Binder substitutions against YybR

The target is YybR, a putative bacterial HTH-type transcriptional regulator.

Target sequence: MKFELNSENVLRCLDMIGGKWKPAILAAIHHDANRFGAMRKAIPSITKQMLTQQLRELERDGLIDREIFPEIPPRVEYTLTKYGKTALPVVQAMQDWGEADLAKPDASAKDRDQFMLPL

Starting binder: SSVEIPYSELTPSERSIIRRLLSIVSAIEERIEERGSATPREEAALAKLAEAGYDFLKAVKEKKAQ

Predicted complex (target, then binder):
């Protein structure tokens, strides 16, 4: 079974730009790493600046909500919207494939990177 | 059973998810082609990715119709 997306050439061009963070961020939020610091721990290779930008885009695009709890200092949490949850099966399928690949004998020192989305 | 959405109509976040999905599917298909056959795990992975991708794109299309 194959997807039938328009403009395969356009998709190929966008592979060069690279944007690997959003599936990982959605996965982190789903697994209760839903505050900025916790996301950075779950995705150690992401910079603070990049995470800030990705969260803004995800919120603008309707996949996540930002919740501010009136504490001192204020606590900020992110949640998946109803729409954002529709991406979870995709993220899960990607993670399931990556976890099985980790079962290879020479995946020793890369365990933390392999809990994130593959490639 | 297909969903057709012009790539230009996807948001940056939707594009990111779809591109990553297609990248993984392509990598699996390349392994199958090189070997000449699919393993049961590869077949299951492709089926799961395709079904999830289809359901997500259907949700994208439904959201845009609102």
């Amino acid at each position: 079974m194959k997807f039938e997306l328009n403009s395969e050439n356009v998709l190929r061009c966008l592979d060069m730009i690279g944007g690997k963070w959003k599936p990982a961020i959605l996965a982190a939020i789903h697994h209760d790493a839903n505050r900025f610091g916790a996301m950075r721990k779950a995705i150690p290779s992401i910079t603070k600046q990049m995470l800030t930008q990705q969260l803004r885009e995800l919120e603008r695009d309707g996949l996540i909500d930002r919740e501010i709890f009136p504490e001192i200092p204020p606590r900020v949490e992110y949640t998946l919207t109803k729409y954002g949850k529709t991406a979870l099966p995709v993220v899960q399928a990607m993670q399931d494939w990556g976890e099985a690949d980790l079962a290879k004998p020479d995946a020793s020192a890369k365990d933390r990177d392999q809990f994130m989305l593959p490639l | 059973s297909s969903v057709e959405i012009p790539y230009s109509e996807l948001t940056p976040s939707e594009r990111s998810i779809i591109r990553r999905l297609l990248s993984i599917v392509s990598a699996i298909e390349e392994r199958i082609e090189e070997r000449g056959s699919a393993t049961p795990r590869e077949e299951a992975a492709l089926a799961k990715l395709a079904e999830a991708g289809y359901d997500f794109l259907k949700a994208v299309k439904e959201k845009k119709a609102q």

All structures and binding effects described here are computed predictions, not experimental measurements.

The first candidate combines R20S and R41K. Binder R20, in helix 1, rests against target P23 and M94, and binder R41, in helix 2, against target W97 and A100. The pair is predicted to strengthen binding greatly and becomes the current lead. The binder shifts, with S20 still meeting target M94 and hydrogen-bonding to the target's G19 backbone, while K41 makes only glancing contact. Serine may let the helix sit closer, but neither substitution is tested alone.

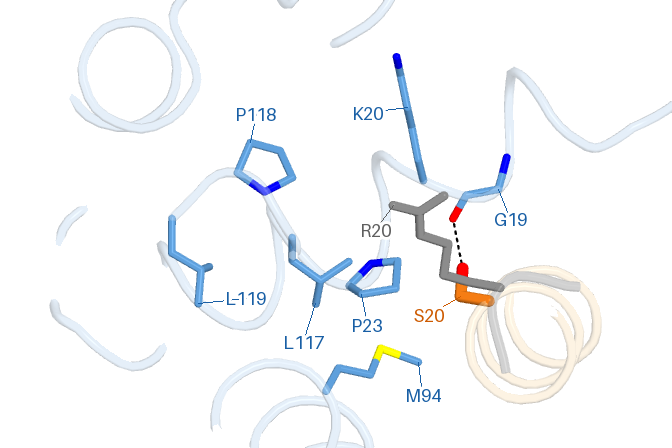
R20S, with the old side chain in gray, the new one in orange, and target residues including G19, P23 and M94 in blue. Throughout, dashed lines are the polar contacts of just the one model drawn; a bond that most other predictions lack is treated as absent in the text.

Next come P12W, S13N and Y54I. In helix 1, P12 grazes the target, while S13 hydrogen-bonds to target D61 and the backbone of target E57. Y54, in helix 2, has no consistent partner. This candidate ranks far worse and cannot be reliably placed on the target. Disruption of the serine's hydrogen bonds is a plausible cause, though the other substitutions may contribute.

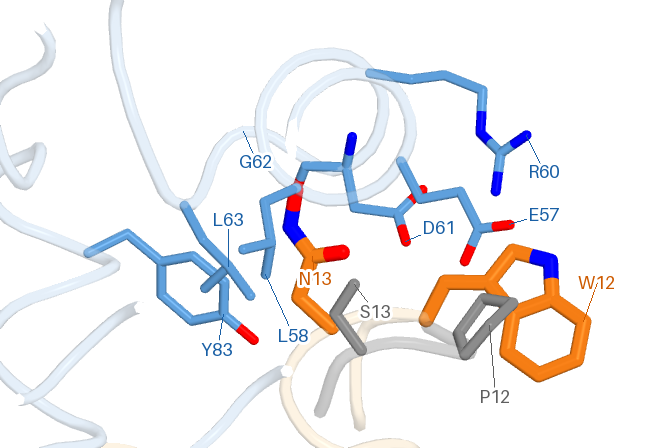
S13N and P12W near target E57, R60 and D61.

I28M changes a helix 1 residue lying against target W97. It is predicted to weaken binding. Methionine meets the same tryptophan, so the contacts do not explain the loss, and the lead keeps isoleucine.

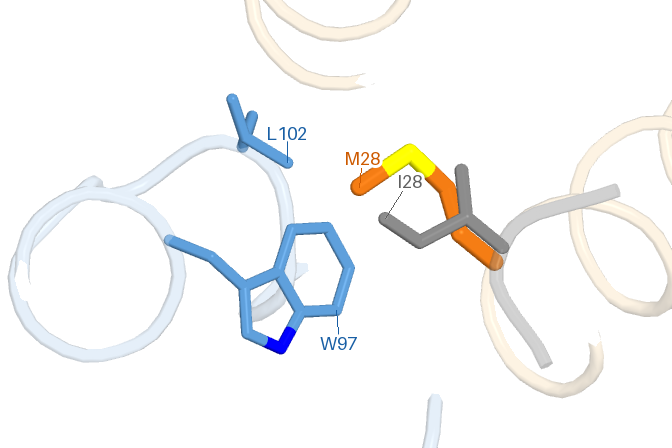
I28M beside target W97 and L102.

R31E reverses a helix 1 charge that pairs with target D101 and lies near target K104. The substitution is computed to be unfavorable. The binder moves and the glutamate finds no lasting partner, which suggests that the salt bridge is worth more than relief from the nearby positive charge.

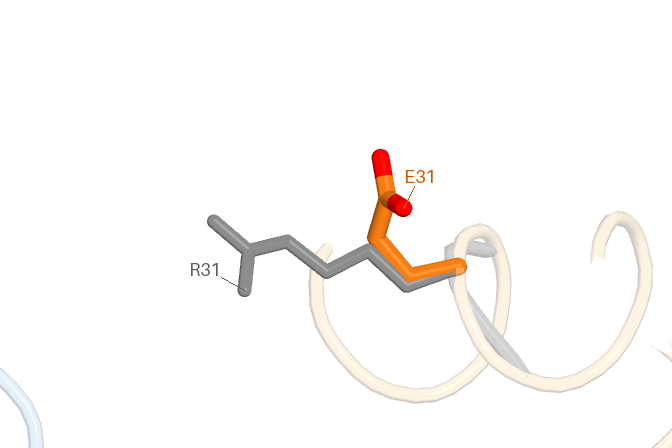
R31E, with the old binder overlaid on the new pose and no target residue near enough to draw.

Another candidate carries S2L, S13V and L49V. Binder S2 is a loop residue without a regular contact, S13 bonds to target E57 and D61, and L49, in helix 2, sits against target A93 and M94. Predicted binding weakens sharply, and no dependable arrangement of the complex emerges. Valine lacks serine's hydroxyl and leucine's reach, so either interface substitution could be responsible.

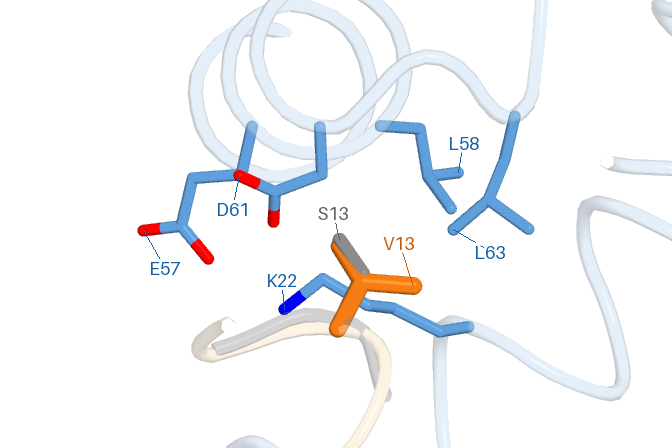
S13V overlaid on the earlier pose, near target K22, E57 and D61.

S2T, E4H and K41A alter two unengaged loop residues and a lysine that brushes target W97, A100 and A103. The candidate ranks about the same and is not adopted. The loop residues stay free and alanine still grazes target W97 and A100, so the lysine probably adds little.

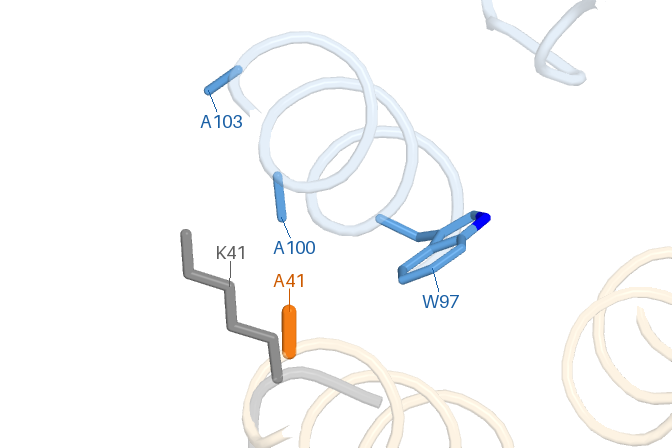
K41A beside target W97, A100 and A103.

L21F, A27G and K63N follow. In helix 1, L21 contacts target V90 and A27 has no stable partner; in helix 2, K63 lies on target Y83. Predicted binding is essentially unchanged, and the lead stands. Binder F21 adds target F3 to its contacts and N63 retains target Y83, while binder I17 trades target V90 for L26. There appears to be room for a ring at position 21, without an evident benefit in this combination.

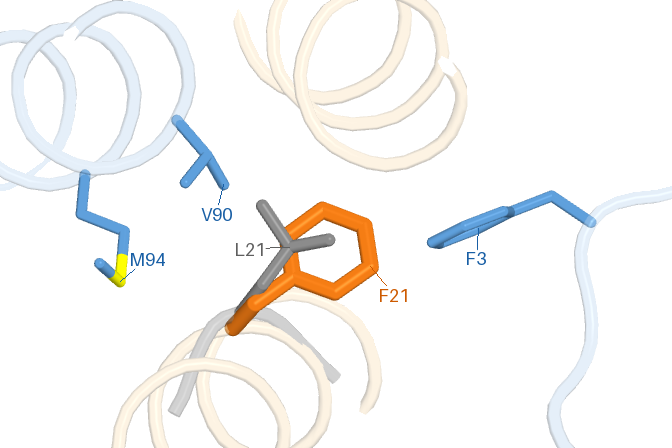
L21F among target F3, V90 and M94.

A52M enlarges a helix 2 residue nestled against target P89 and V90. It is predicted to diminish binding severely, leaving the binder's placement uncertain. The helices probably approach too closely here to fit a long side chain.

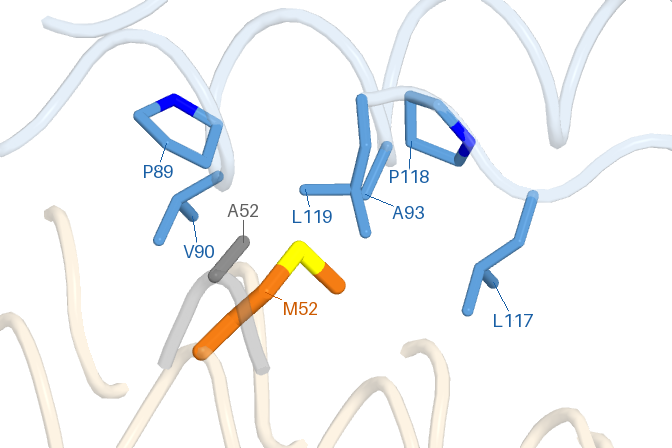
A52M near target P89, V90 and A93.

S20F replaces the serine that bonds to the target's G19 backbone and touches its M94. The result ranks far worse. Phenylalanine reaches target G19, K20, P23, M94 and L117, but its ring cannot supply that hydrogen bond. Taken with the earlier arginine, this suggests that a small polar residue suits the site better than a bulky one, however widely it makes contact.

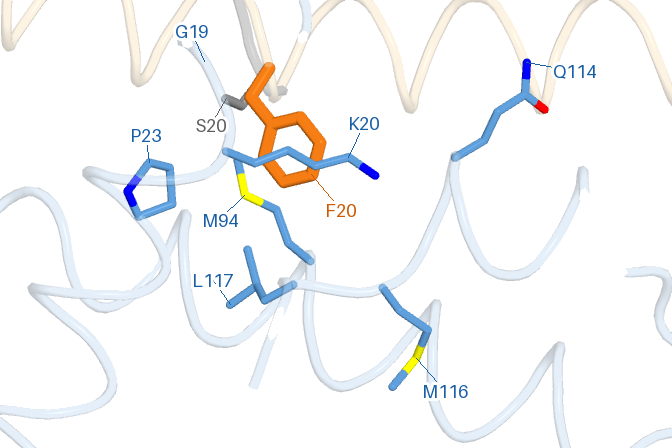
S20F among target G19, K20, P23, M94 and L117.

Y54H changes a helix 2 residue with no persistent target contact. The computed effect is neutral, and tyrosine stays. Histidine is equally unengaged, consistent with a peripheral position, although the binder shifts.

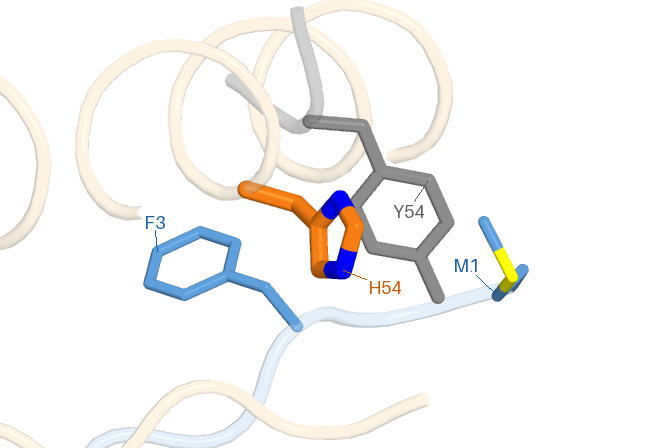
Y54H near target M1 and F3.

K48Y replaces the helix 2 lysine that forms a salt bridge with target D96. It is computed to be strongly unfavorable. Tyrosine settles on target P89 and A93, and the binder moves, separating its L49 from target M94 and its F56 from target V90. The new packing apparently cannot repay the lost charge pair and the disturbance along the helix.

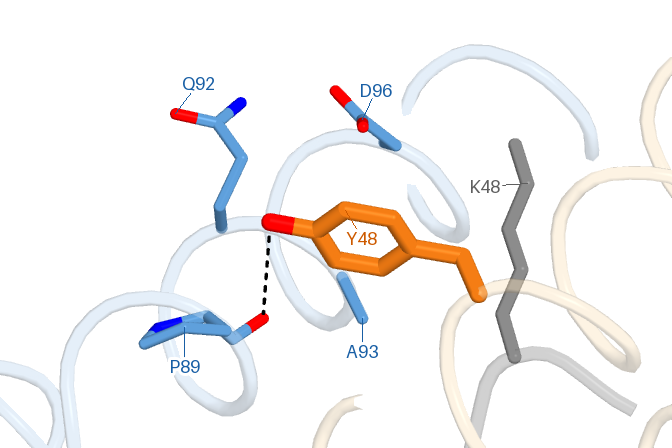
K48Y beside target P89, A93 and D96.

R19L changes a helix 1 arginine that has no regular partner in the current lead. It is predicted to boost binding and is carried forward. Leucine makes only light contact with target L14 and D15. A nonpolar side chain may suit the neighboring target leucine, but such faint contact is thin evidence.

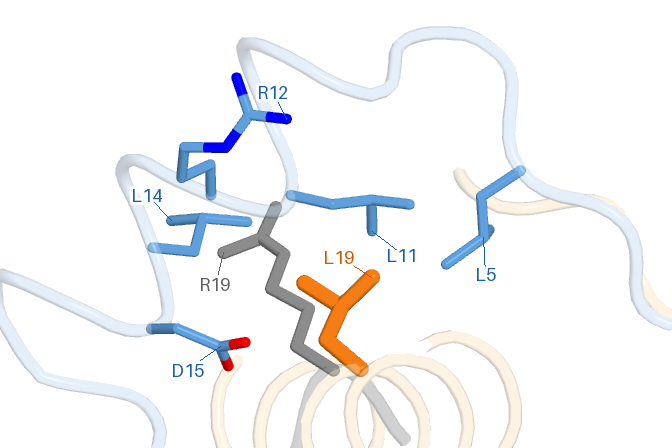
R19L near target L11, L14 and D15.

L49K replaces the helix 2 leucine that lies against target A93 and M94. It is predicted to weaken binding drastically, and the binder no longer finds a well-defined position. Burying a charge against these nonpolar residues is probably costly, and the earlier candidate containing L49V is also consistent with a preference for leucine.

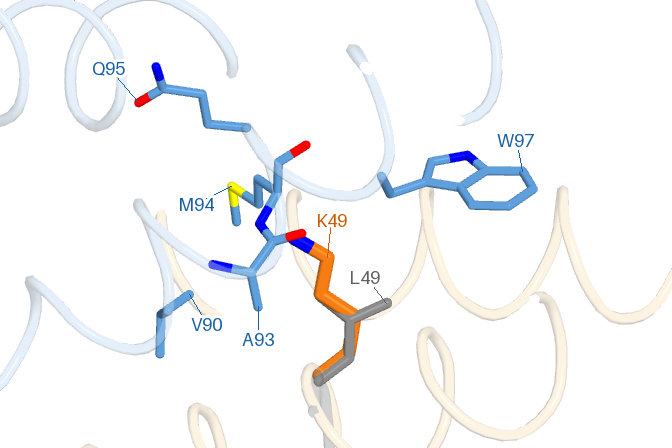
L49K overlaid on the earlier pose, near target V90, A93 and M94.

I28M, E29Y and K41R are then combined. Binder I28 rests on target W97, E29 in helix 1 is unengaged, and K41 skims target W97, A100, A103 and K104. The candidate ranks better and becomes the current lead. In a shifted pose, binder M28 and R41 both meet target W97, while Y29 remains free. Binder I24, A27 and M28 gain target F115, and binder S26 gains target S7. Since I28M alone ranks worse in the earlier lead, the improvement likely depends on context, perhaps through this new packing around the phenylalanine.

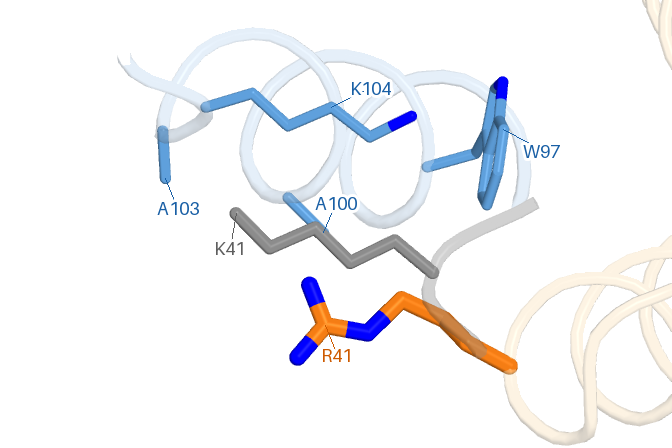
K41R beside target W97, A100, A103 and K104.

M28L changes the methionine that now touches both target W97 and F115. The substitution is computed to be unfavorable. Leucine keeps the tryptophan but misses the phenylalanine, and binder R31 loses a salt bridge with target D111. Methionine's length seems useful when it reaches both rings, which it does not in the earlier I28M candidate.

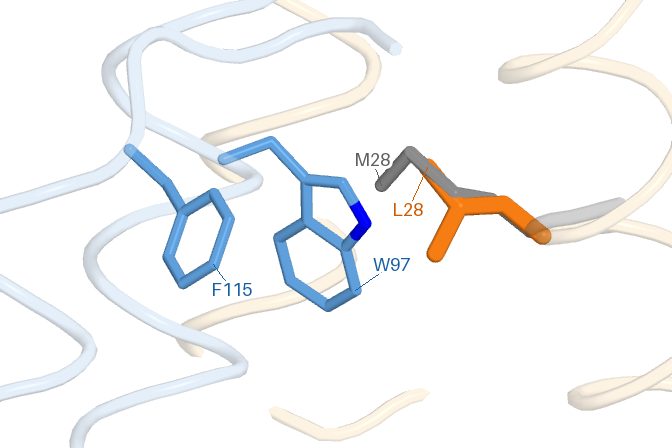
M28L beside target W97 and F115.

S23Y alters a helix 1 serine resting on target V10 and L11. This candidate ranks far worse. Tyrosine adds target S7 and L14, but binder L19, S26 and A27 lose target C13, S7 and F115, respectively. The ring may act as a wedge, gaining contacts at its neighbors' expense.

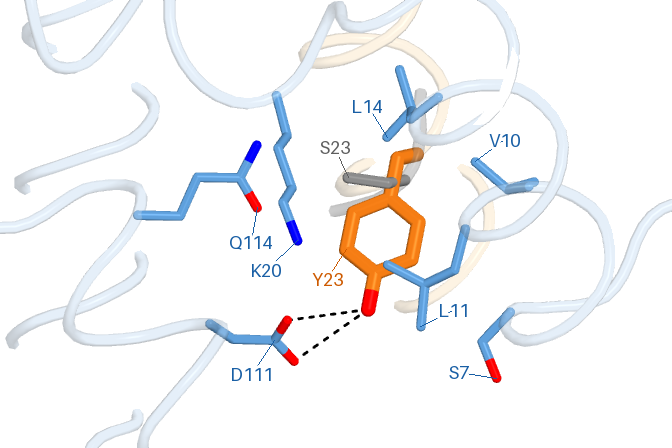
S23Y among target S7, V10, L11 and L14.

S13F and A59Q come together. Binder S13 touches target K22 and hydrogen-bonds to target D61, while A59, in helix 2, meets target T86. The pair is predicted to diminish binding greatly, with no trustworthy model of the complex. Every candidate that replaces S13 fares this way, which points to the serine, although each carries other substitutions too.

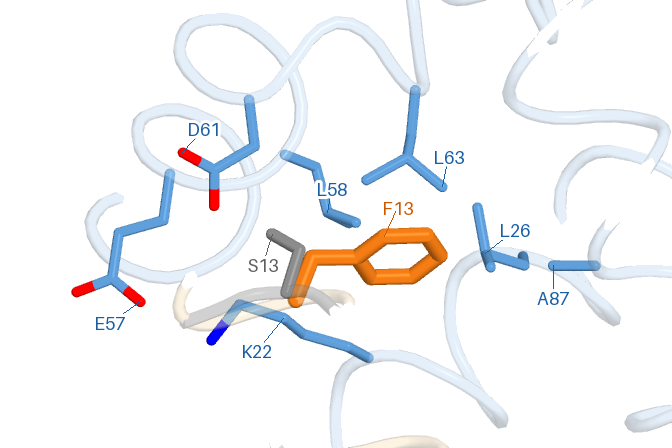
S13F overlaid on the earlier pose, near target K22, E57 and D61.

The best design overall carries R19L, S20 in place of R20, I28M and E29Y, with position 41 back to arginine. It ranks far better than the starting binder, and its interface is predicted with confidence.

Final binder: SSVEIPYSELTPSERSIILSLLSIVSAMYERIEERGSATPREEAALAKLAEAGYDFLKAVKEKKAQ

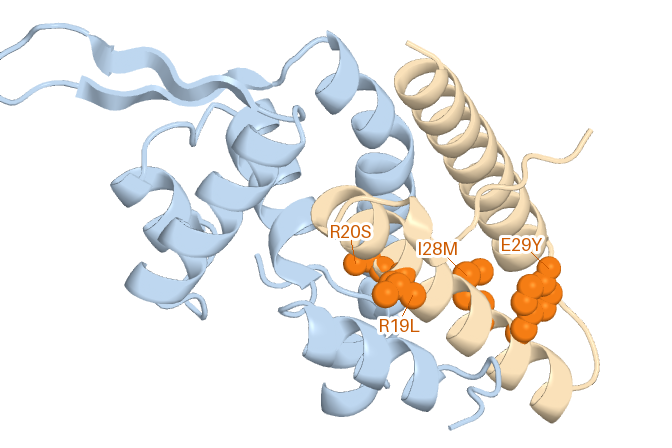
The final complex, with the target in pale blue, the binder in pale orange, and side chains that differ from the start as orange spheres.

The predictions favor two binder helices covering the target's nonpolar surface around V90, A93, M94 and W97. On the binder, this means leucine at 49, a small alanine at 52, and methionine at 28 when it can span target W97 and F115. Leucine at 19 extends the interface to target V10, C13 and L14. Binder I17, I24 and F56 also supply nonpolar packing, though alternatives there are untested.

Around that core, the predictions favor serine at binder position 13 for target D61, small serines at 20 and 23, and positive charges at 31, for target D101 and D111, and at 48, for target D96. Binder positions 2, 4 and 54 appear more tolerant. The substitutions to avoid are those that add bulk at 20, 23 or 52, bury a charge at 49, break the salt bridges or, most likely, replace S13.